The target was an addiction module antidote protein of the HigA family, from Actinomycetes.

Target sequence: MLDHPARADTRLGRQYRLAQATGLPQTRISEIARGKRAITIDTALRFSKALGVDDRFWINVQTDYDLEVERDLHADELAKVTELVAS

Starting nanobody, numbered sequentially along the chain: QVQLQESGGGLVQAGGSLRLSCVASGRTSSIDGMVWFRQAPGKERKFVAAILFDLEMYAESVKGRFTISRDNAKNTVHLQMNSLKPEDTAVYYCHSRARRGSDEYWGKGTQVTVSS

Co-folded model of the target and the binder:
């Protein structure tokens, strides 16, 4: 542990507190914050419970991120998809 | 009921910096975190950055260049945008959700234009 408890307002101290509250490893919290790990449904629910927010906050953030990545990665393939319902 | 208002947009040269602010008013204790989105003309709205408690997340396209921060005393969230590129040109919106229920809150947006 690099942070002292009295310094809980640092980034590492705040990540440590979230890890303790959620029961998740601090390394998982750090990987998520650094963009190296996706937020799973289980993790999102734990974050929401610990922070007193609606279950969908982190789910929505992860979904928006994933949509951007998928659209960029597969733009050509998606452009070939046939629209079945036209208005 | 929460109102969100963005400010700080403008015209800047590539490589420059801007700082956006989103001020929340009303029942600010009833919302969760804050998310920045951006929308370029003719494009879909895209995620930029989010902050809740002590966790920040960034889109890959802005990671390392943009920093989100919160000033709880002023109910304000900031987006510091450094090393700006023409592809960052968009209307930037702040967004929040109610802690309970399905209510969503959007600002009116602030234009950021990055010239080469």
């Amino acid at each position: 542990m690099l942070d002292h408890p009295a310094r809980a307002d640092t980034r590492l101290g705040r990540q440590y507190r979230l890890a303790q509250a959620t029961g998740l490893p601090q390394t998982r919290i750090s990987e998520i914050a650094r963009g190296k790990r996706a937020i799973t449904i289980d993790t999102a629910l734990r974050f929401s419970k610990a922070l007193g927010v609606d279950d969908r906050f982190w789910i929505n953030v992860q979904t928006d991120y994933d949509l951007e990545v998928e659209r960029d990665l597969h733009a050509d393939e998606l452009a070939k998809v046939t629209e079945l319902v036209a208005s | 009921q929460v109102q969100l208002q963005e400010s700080g947009g403008g015209l800047v040269q590539a490589g420059g910096s801007l700082r956006l602010s989103c001020v929340a008013s009303g029942r600010t204790s009833s919302i969760d975190g804050m998310v920045w989105f951006r929308q370029a003309p003719g494009k879909e709205r895209k995620f930029v950055a989010a902050i809740l408690f002590d966790l920040e997340m960034y889109a890959e396209s802005v990671k390392g260049r943009f920093t989100i921060s919160r000033d709880n005393a002023k109910n304000t969230v900031h987006l510091q945008m450094n090393s700006l590129k023409p592809e960052d040109t968009a209307v930037y919106y702040c967004h929040s959700r109610a802690r309970r229920g399905s209510d969503e809150y959007w600002g009116k947006g602030t234009q950021v234009t990055v010239s080469s």

All structures and effects on binding described here came from computational prediction, not from measurement.

The first candidate, G33L, ranked lower than the starting design. The binder's Gly33, in CDR1, had only grazed the target's Phe57, and with leucine there the model could not place the nanobody reliably. There may have been little room for a side chain, or the loop may have needed glycine's backbone freedom.

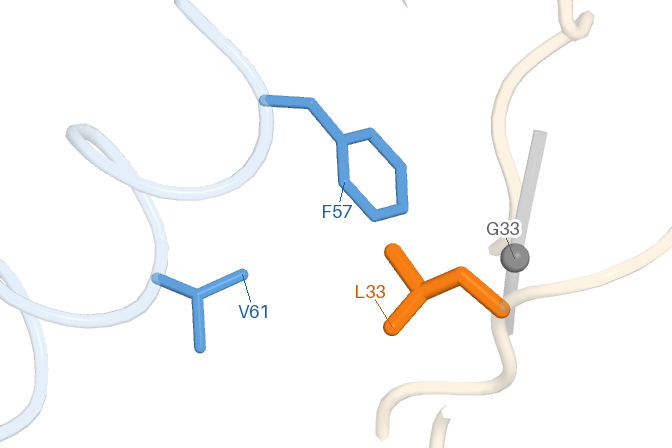
G33L near target Phe57 and Val61, with the old side chain in gray, the new one in orange and target residues in blue. Only one of the repeated predictions is pictured each time, with dashes for its possible hydrogen bonds; the text goes by what most predictions agree on, which may be fewer bonds.

L52F, in CDR2, was predicted to destabilize the complex. The binder's Leu52 had nestled among the target's Leu51, Val53, Phe57 and Trp58, whereas the variant had no dependable binding mode. Phenylalanine suits such a hydrophobic patch chemically, so its size and shape were the likelier problem.

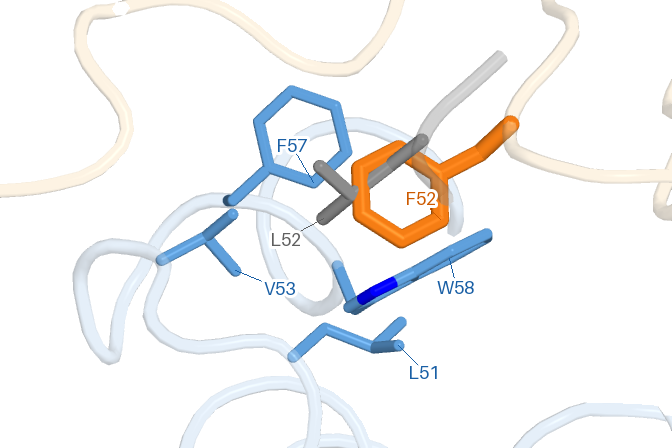
L52F among target Leu51, Val53, Phe57 and Trp58.

The CDR1 substitution D32N ranked higher and became the current lead. The binder's Asp32 had rested against the target's Val53 and Phe57. Asparagine kept the Val53 contact and hydrogen-bonded to the backbone of target Leu51. Unlike a carboxylate, an amide can donate a hydrogen bond to a backbone carbonyl, which plausibly explains the gain. Elsewhere, the binder's Arg97 formed a salt bridge with target Asp54, while the one between binder Glu56 and target Arg11 was lost.

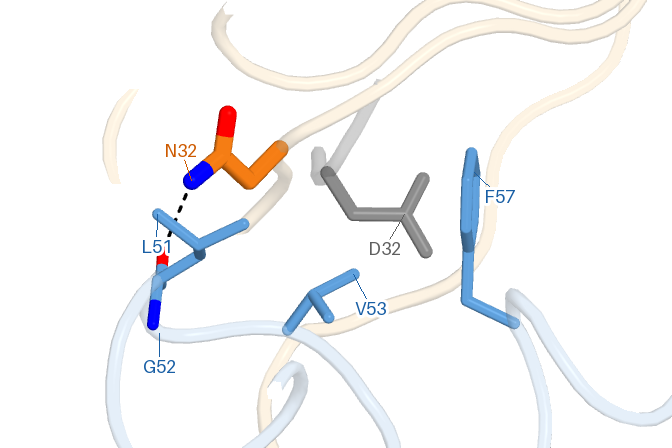
D32N beside target Leu51, Gly52, Val53 and Phe57.

On that background, R99M was predicted to bind much more weakly. The binder's Arg99, in CDR3, had lain against the target's Gly52 and hydrogen-bonded to its backbone. Methionine is also long, but its side chain cannot donate that bond, a possible reason why the variant's placement became uncertain.

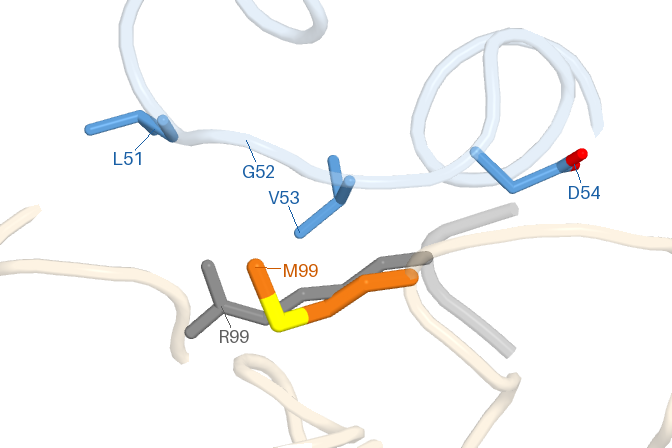
R99M near target Leu51, Gly52, Val53 and Asp54.

M57L, in CDR2, ranked far below the current lead. The binder's Met57 had stretched along a target helix, touching Val61, Gln62 and Tyr65. Leucine is similarly hydrophobic but shorter, so reach may have mattered, although the model gave no trustworthy arrangement in which to check this.

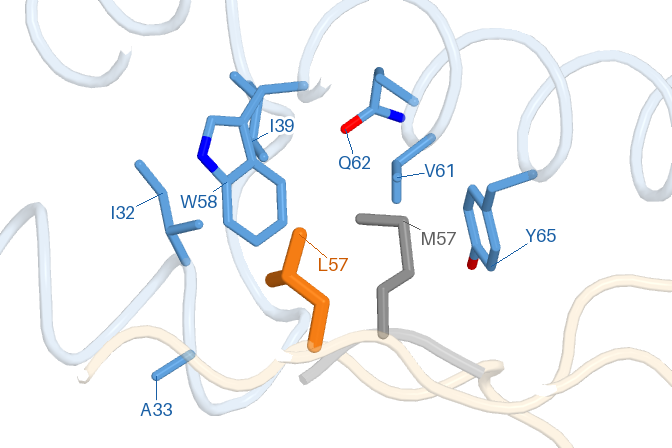
M57L near target Trp58, Val61, Gln62 and Tyr65.

L52F was tried again, now with Asn32 in the binder, and was predicted to destabilize the complex severely. Leucine had still been sitting among the target's Leu51, Val53, Phe57 and Trp58, and phenylalanine again left the docking unresolved. The ring was presumably too bulky on either background.

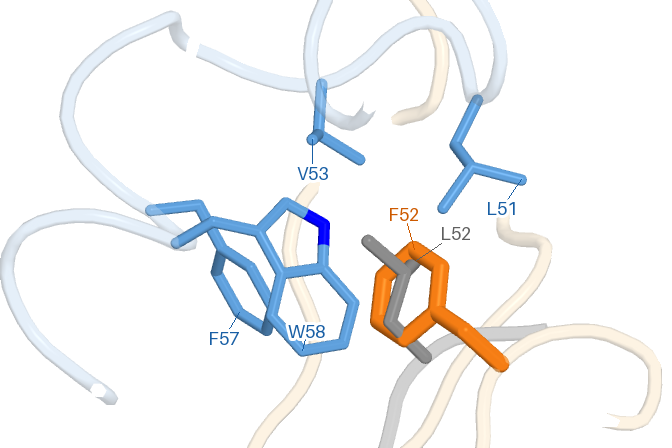
L52F surrounded by target Leu51, Val53, Phe57 and Trp58.

With L55S, predicted binding was much weaker. The binder's Leu55, in CDR2, had reached into a hydrophobic pocket formed by the target's Leu18, Ala33, Phe47 and Trp58. A small, polar serine would probably leave that space unfilled, and no convincing complex emerged.

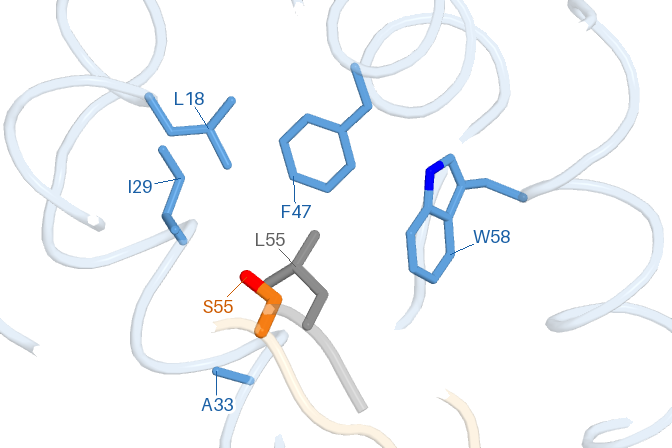
L55S facing target Leu18, Ala33, Phe47 and Trp58.

The CDR3 candidate R97H ranked lower. The binder's Arg97 had lain against the target's Asp54 and formed a salt bridge with it. Histidine is shorter and mostly uncharged at neutral pH, so it was unlikely to preserve that pairing. Its actual contacts could not be modelled reliably.

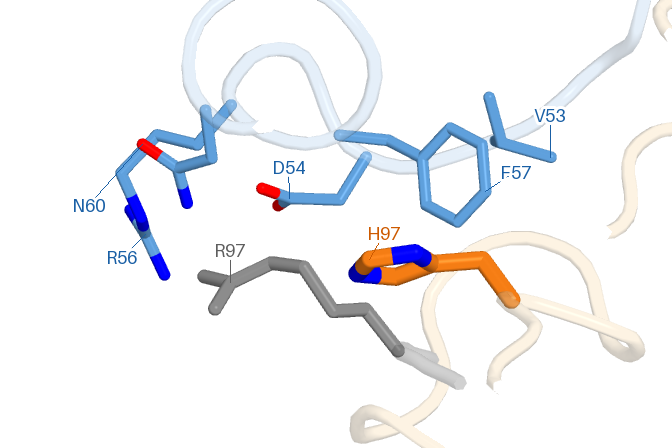
R97H near target Asp54, Arg56 and Phe57.

F53D, in CDR2, was predicted to weaken binding. The ring of the binder's Phe53 had covered the target's Arg14, Leu18 and Leu51. An acid might seem a good partner for the arginine, but it would also put a charge beside the leucines. That cost may have dominated, since the variant found no well-defined position on the target.

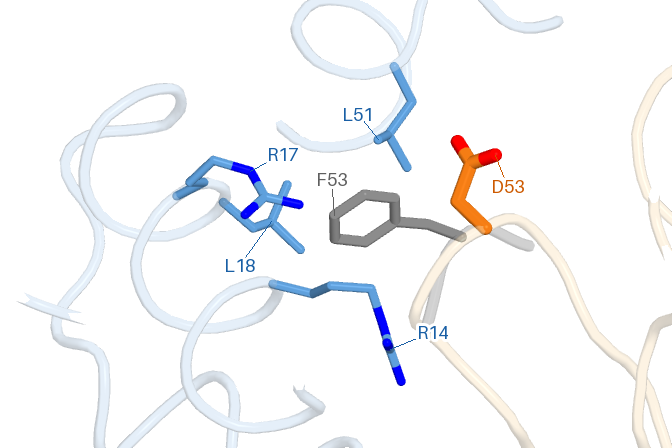
F53D beside target Arg14, Arg17, Leu18 and Leu51.

L52P ranked far lower and left the binding mode in doubt. Proline replaced the leucine that had touched the target's Leu51, Val53, Phe57 and Trp58. It also removes a backbone NH and restricts the chain's angles, so it may have distorted CDR2.

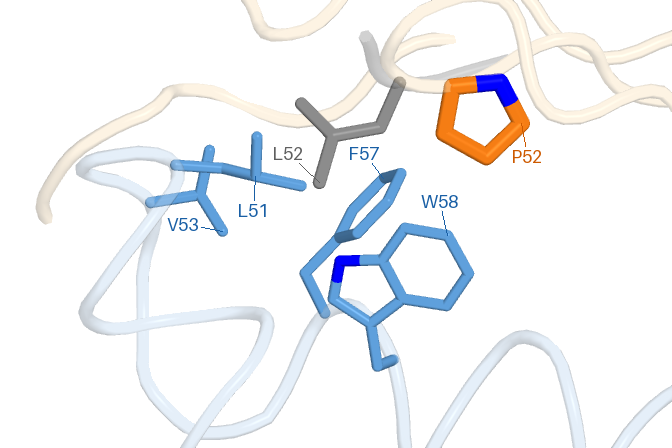
L52P near target Leu51, Val53, Phe57 and Trp58.

R97P was predicted to destabilize the complex greatly. Proline could not reproduce the arginine's salt bridge with target Asp54, and the model settled on no credible arrangement. The drop was larger than with histidine, perhaps because proline also constrained the base of CDR3.

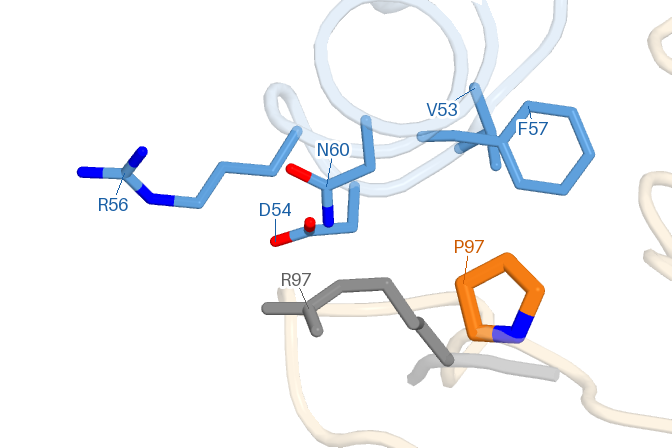
R97P laid onto the earlier design's pose, near target Asp54, Arg56 and Phe57.

D54A, in the binder's CDR2, was predicted to bind more tightly and joined D32N in the current lead. The aspartate had formed a salt bridge with the target's Arg14. Alanine gave that up but stayed against Arg14 and also touched target Gln15, while the binder's Glu56 regained its salt bridge with target Arg11. One reading is that removing one of two nearby acids let the other pair more favorably. An existing salt bridge was thus not automatically worth keeping.

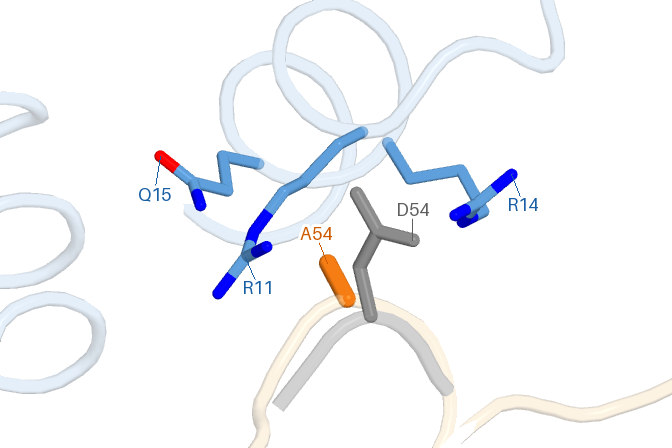
The binder's D54A beside target Arg11, Arg14 and Gln15.

Repeated on this new lead, M57L ranked lower. Methionine had touched the target's Val61, Gln62 and Tyr65. Leucine kept Val61 but otherwise lay against target Ile32 and Trp58. It found hydrophobic partners, then, but apparently not enough to make up for its shorter reach along the helix.

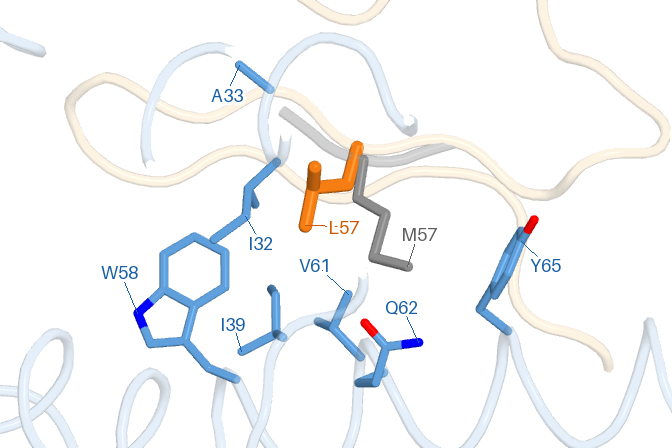
M57L among target Ile32, Trp58, Val61, Gln62 and Tyr65.

L52N was predicted to bind far more weakly. Asparagine retained leucine's contacts with the target's Leu51 and Trp58 but lost Val53 and Phe57. The binder's Met57 also shifted from target Gln62 and Tyr65 toward Trp58. An amide with no evident hydrogen-bond partner was probably costly in these nonpolar surroundings.

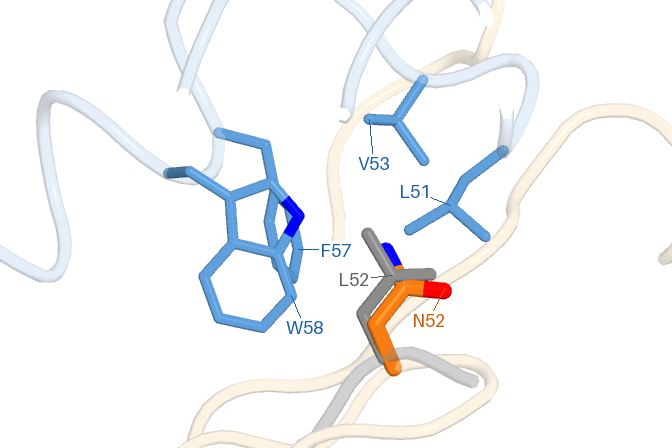
L52N beside target Leu51, Val53, Phe57 and Trp58.

L52T ranked far higher and was carried forward into the current lead. Threonine gave up leucine's contact with the target's Val53 but kept Leu51, Phe57 and Trp58. Around it, the binder's Asn32 gained a hydrogen bond to the backbone of target Gly52, and binder Ala50 met target Trp58, although some other CDR2 contacts disappeared. A compact, beta-branched side chain may have let the loops seat better while still offering a methyl group to the hydrophobic patch. Smaller size alone was not the explanation, given how asparagine and proline had fared.

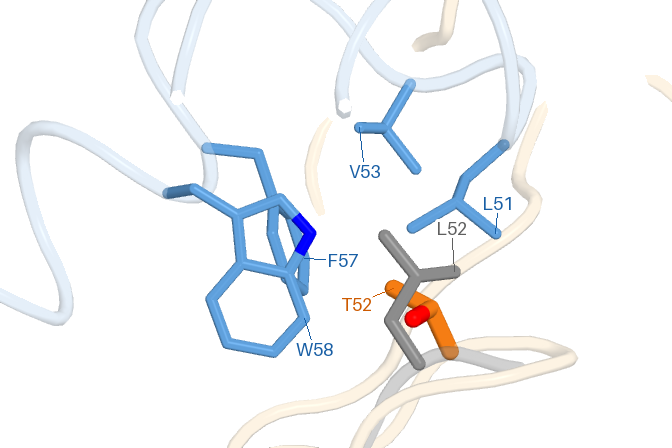
L52T among target Leu51, Val53, Phe57 and Trp58.

F53V ranked about level with the current lead and was not kept. The binder's Phe53 had contacted the target's Arg14, Arg17 and Leu51, with a backbone hydrogen bond to Arg14. Valine only brushed Arg14 and Leu51. New contacts may have compensated, including binder Ala50 with target Phe57 and a hydrogen bond from binder Lys63 to the backbone of target Arg34. Taken with the aspartate result, this suggested that nonpolar character mattered more here than the ring itself.

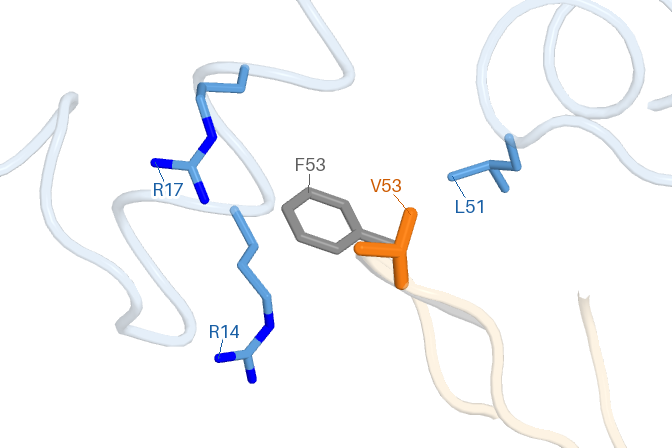
F53V near target Arg14, Arg17 and Leu51.

M57F left predicted binding essentially unchanged, so methionine stayed. In this lead it touched the target's Trp58 and Val61. Phenylalanine kept both and added target Gly35 and Tyr65, while the binder's Leu55 lost touch with target Ile32. The position appeared to accept another long hydrophobic side chain, but the extra contacts brought no advantage.

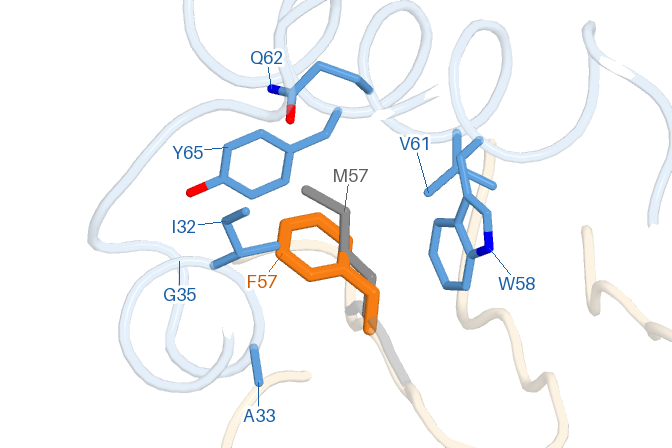
M57F beside target Gly35, Trp58, Val61 and Tyr65.

L55I was predicted to destabilize the complex substantially. Leucine had contacted the target's Ile32, Ala33, Phe47 and Trp58. Isoleucine kept Ala33 and Trp58 and picked up Leu18, but lost Ile32 and Phe47. The contacts of binder Asn32 with target Gly52, and of binder Ala50 with target Trp58, vanished too. Since the two side chains are isomers, the pocket seemed to select for shape as well as hydrophobicity.

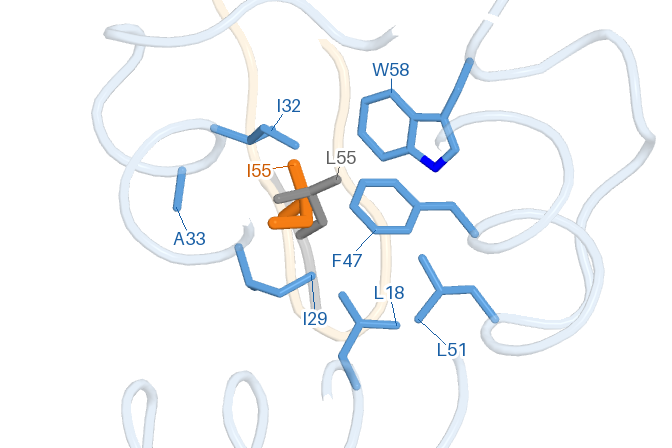
L55I among target Leu18, Ile32, Ala33, Phe47 and Trp58.

G33D ranked far lower. The binder's Gly33 had made only glancing contact with the target's Val53 and Phe57, and the aspartate variant could not be placed with any certainty. As with leucine, crowding or lost backbone freedom may have been responsible, here compounded by a charge next to nonpolar residues.

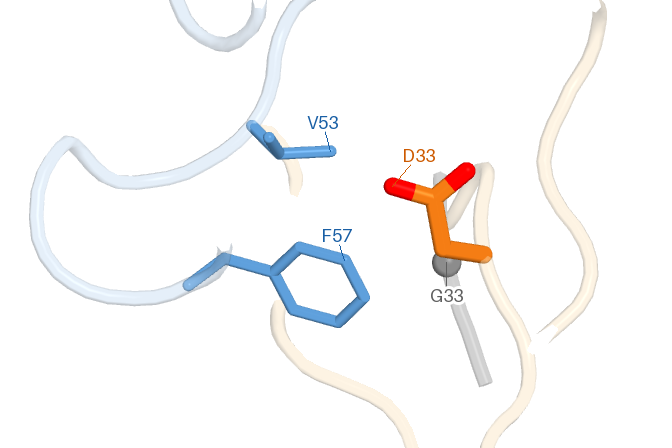
G33D near target Val53 and Phe57.

The best design overall combined D32N, L52T and D54A. It ranked far above the starting nanobody, and its interface was predicted with confidence.

Final sequence: QVQLQESGGGLVQAGGSLRLSCVASGRTSSINGMVWFRQAPGKERKFVAAITFALEMYAESVKGRFTISRDNAKNTVHLQMNSLKPEDTAVYYCHSRARRGSDEYWGKGTQVTVSS

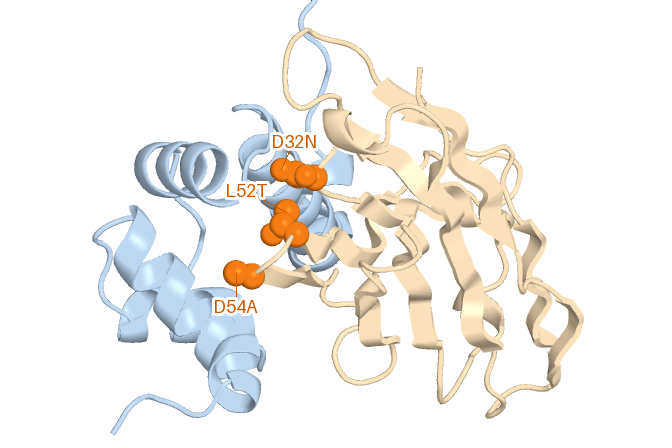
The final complex, with the target in pale blue, the binder in pale orange and the side chains that differ from the start as orange spheres.

For this target, the predictions favored a closely fitted CDR2 on the hydrophobic surface around the target's Phe47, Leu51, Phe57, Trp58 and Val61. In the binder, that meant a compact threonine at 52, leucine specifically at 55, a long hydrophobic residue such as methionine or phenylalanine at 57, and a nonpolar one at 53. Alanine was preferred to aspartate at binder position 54, with binder Glu56 pairing with target Arg11.

From the other loops, the predictions favored glycine at 33, Asn32 and Arg99 as hydrogen-bond donors to the backbone of target Gly52, and Arg97 opposite target Asp54. The binder's framework residues Glu44, Phe47 and Glu60 also contacted the target but were never varied. The changes that fared poorly in the model, and so look best avoided, were phenylalanine, asparagine or proline at binder position 52, an acid at 53, serine or isoleucine at 55, leucine at 57, added bulk or charge at 33, and the loss of Arg97 or Arg99.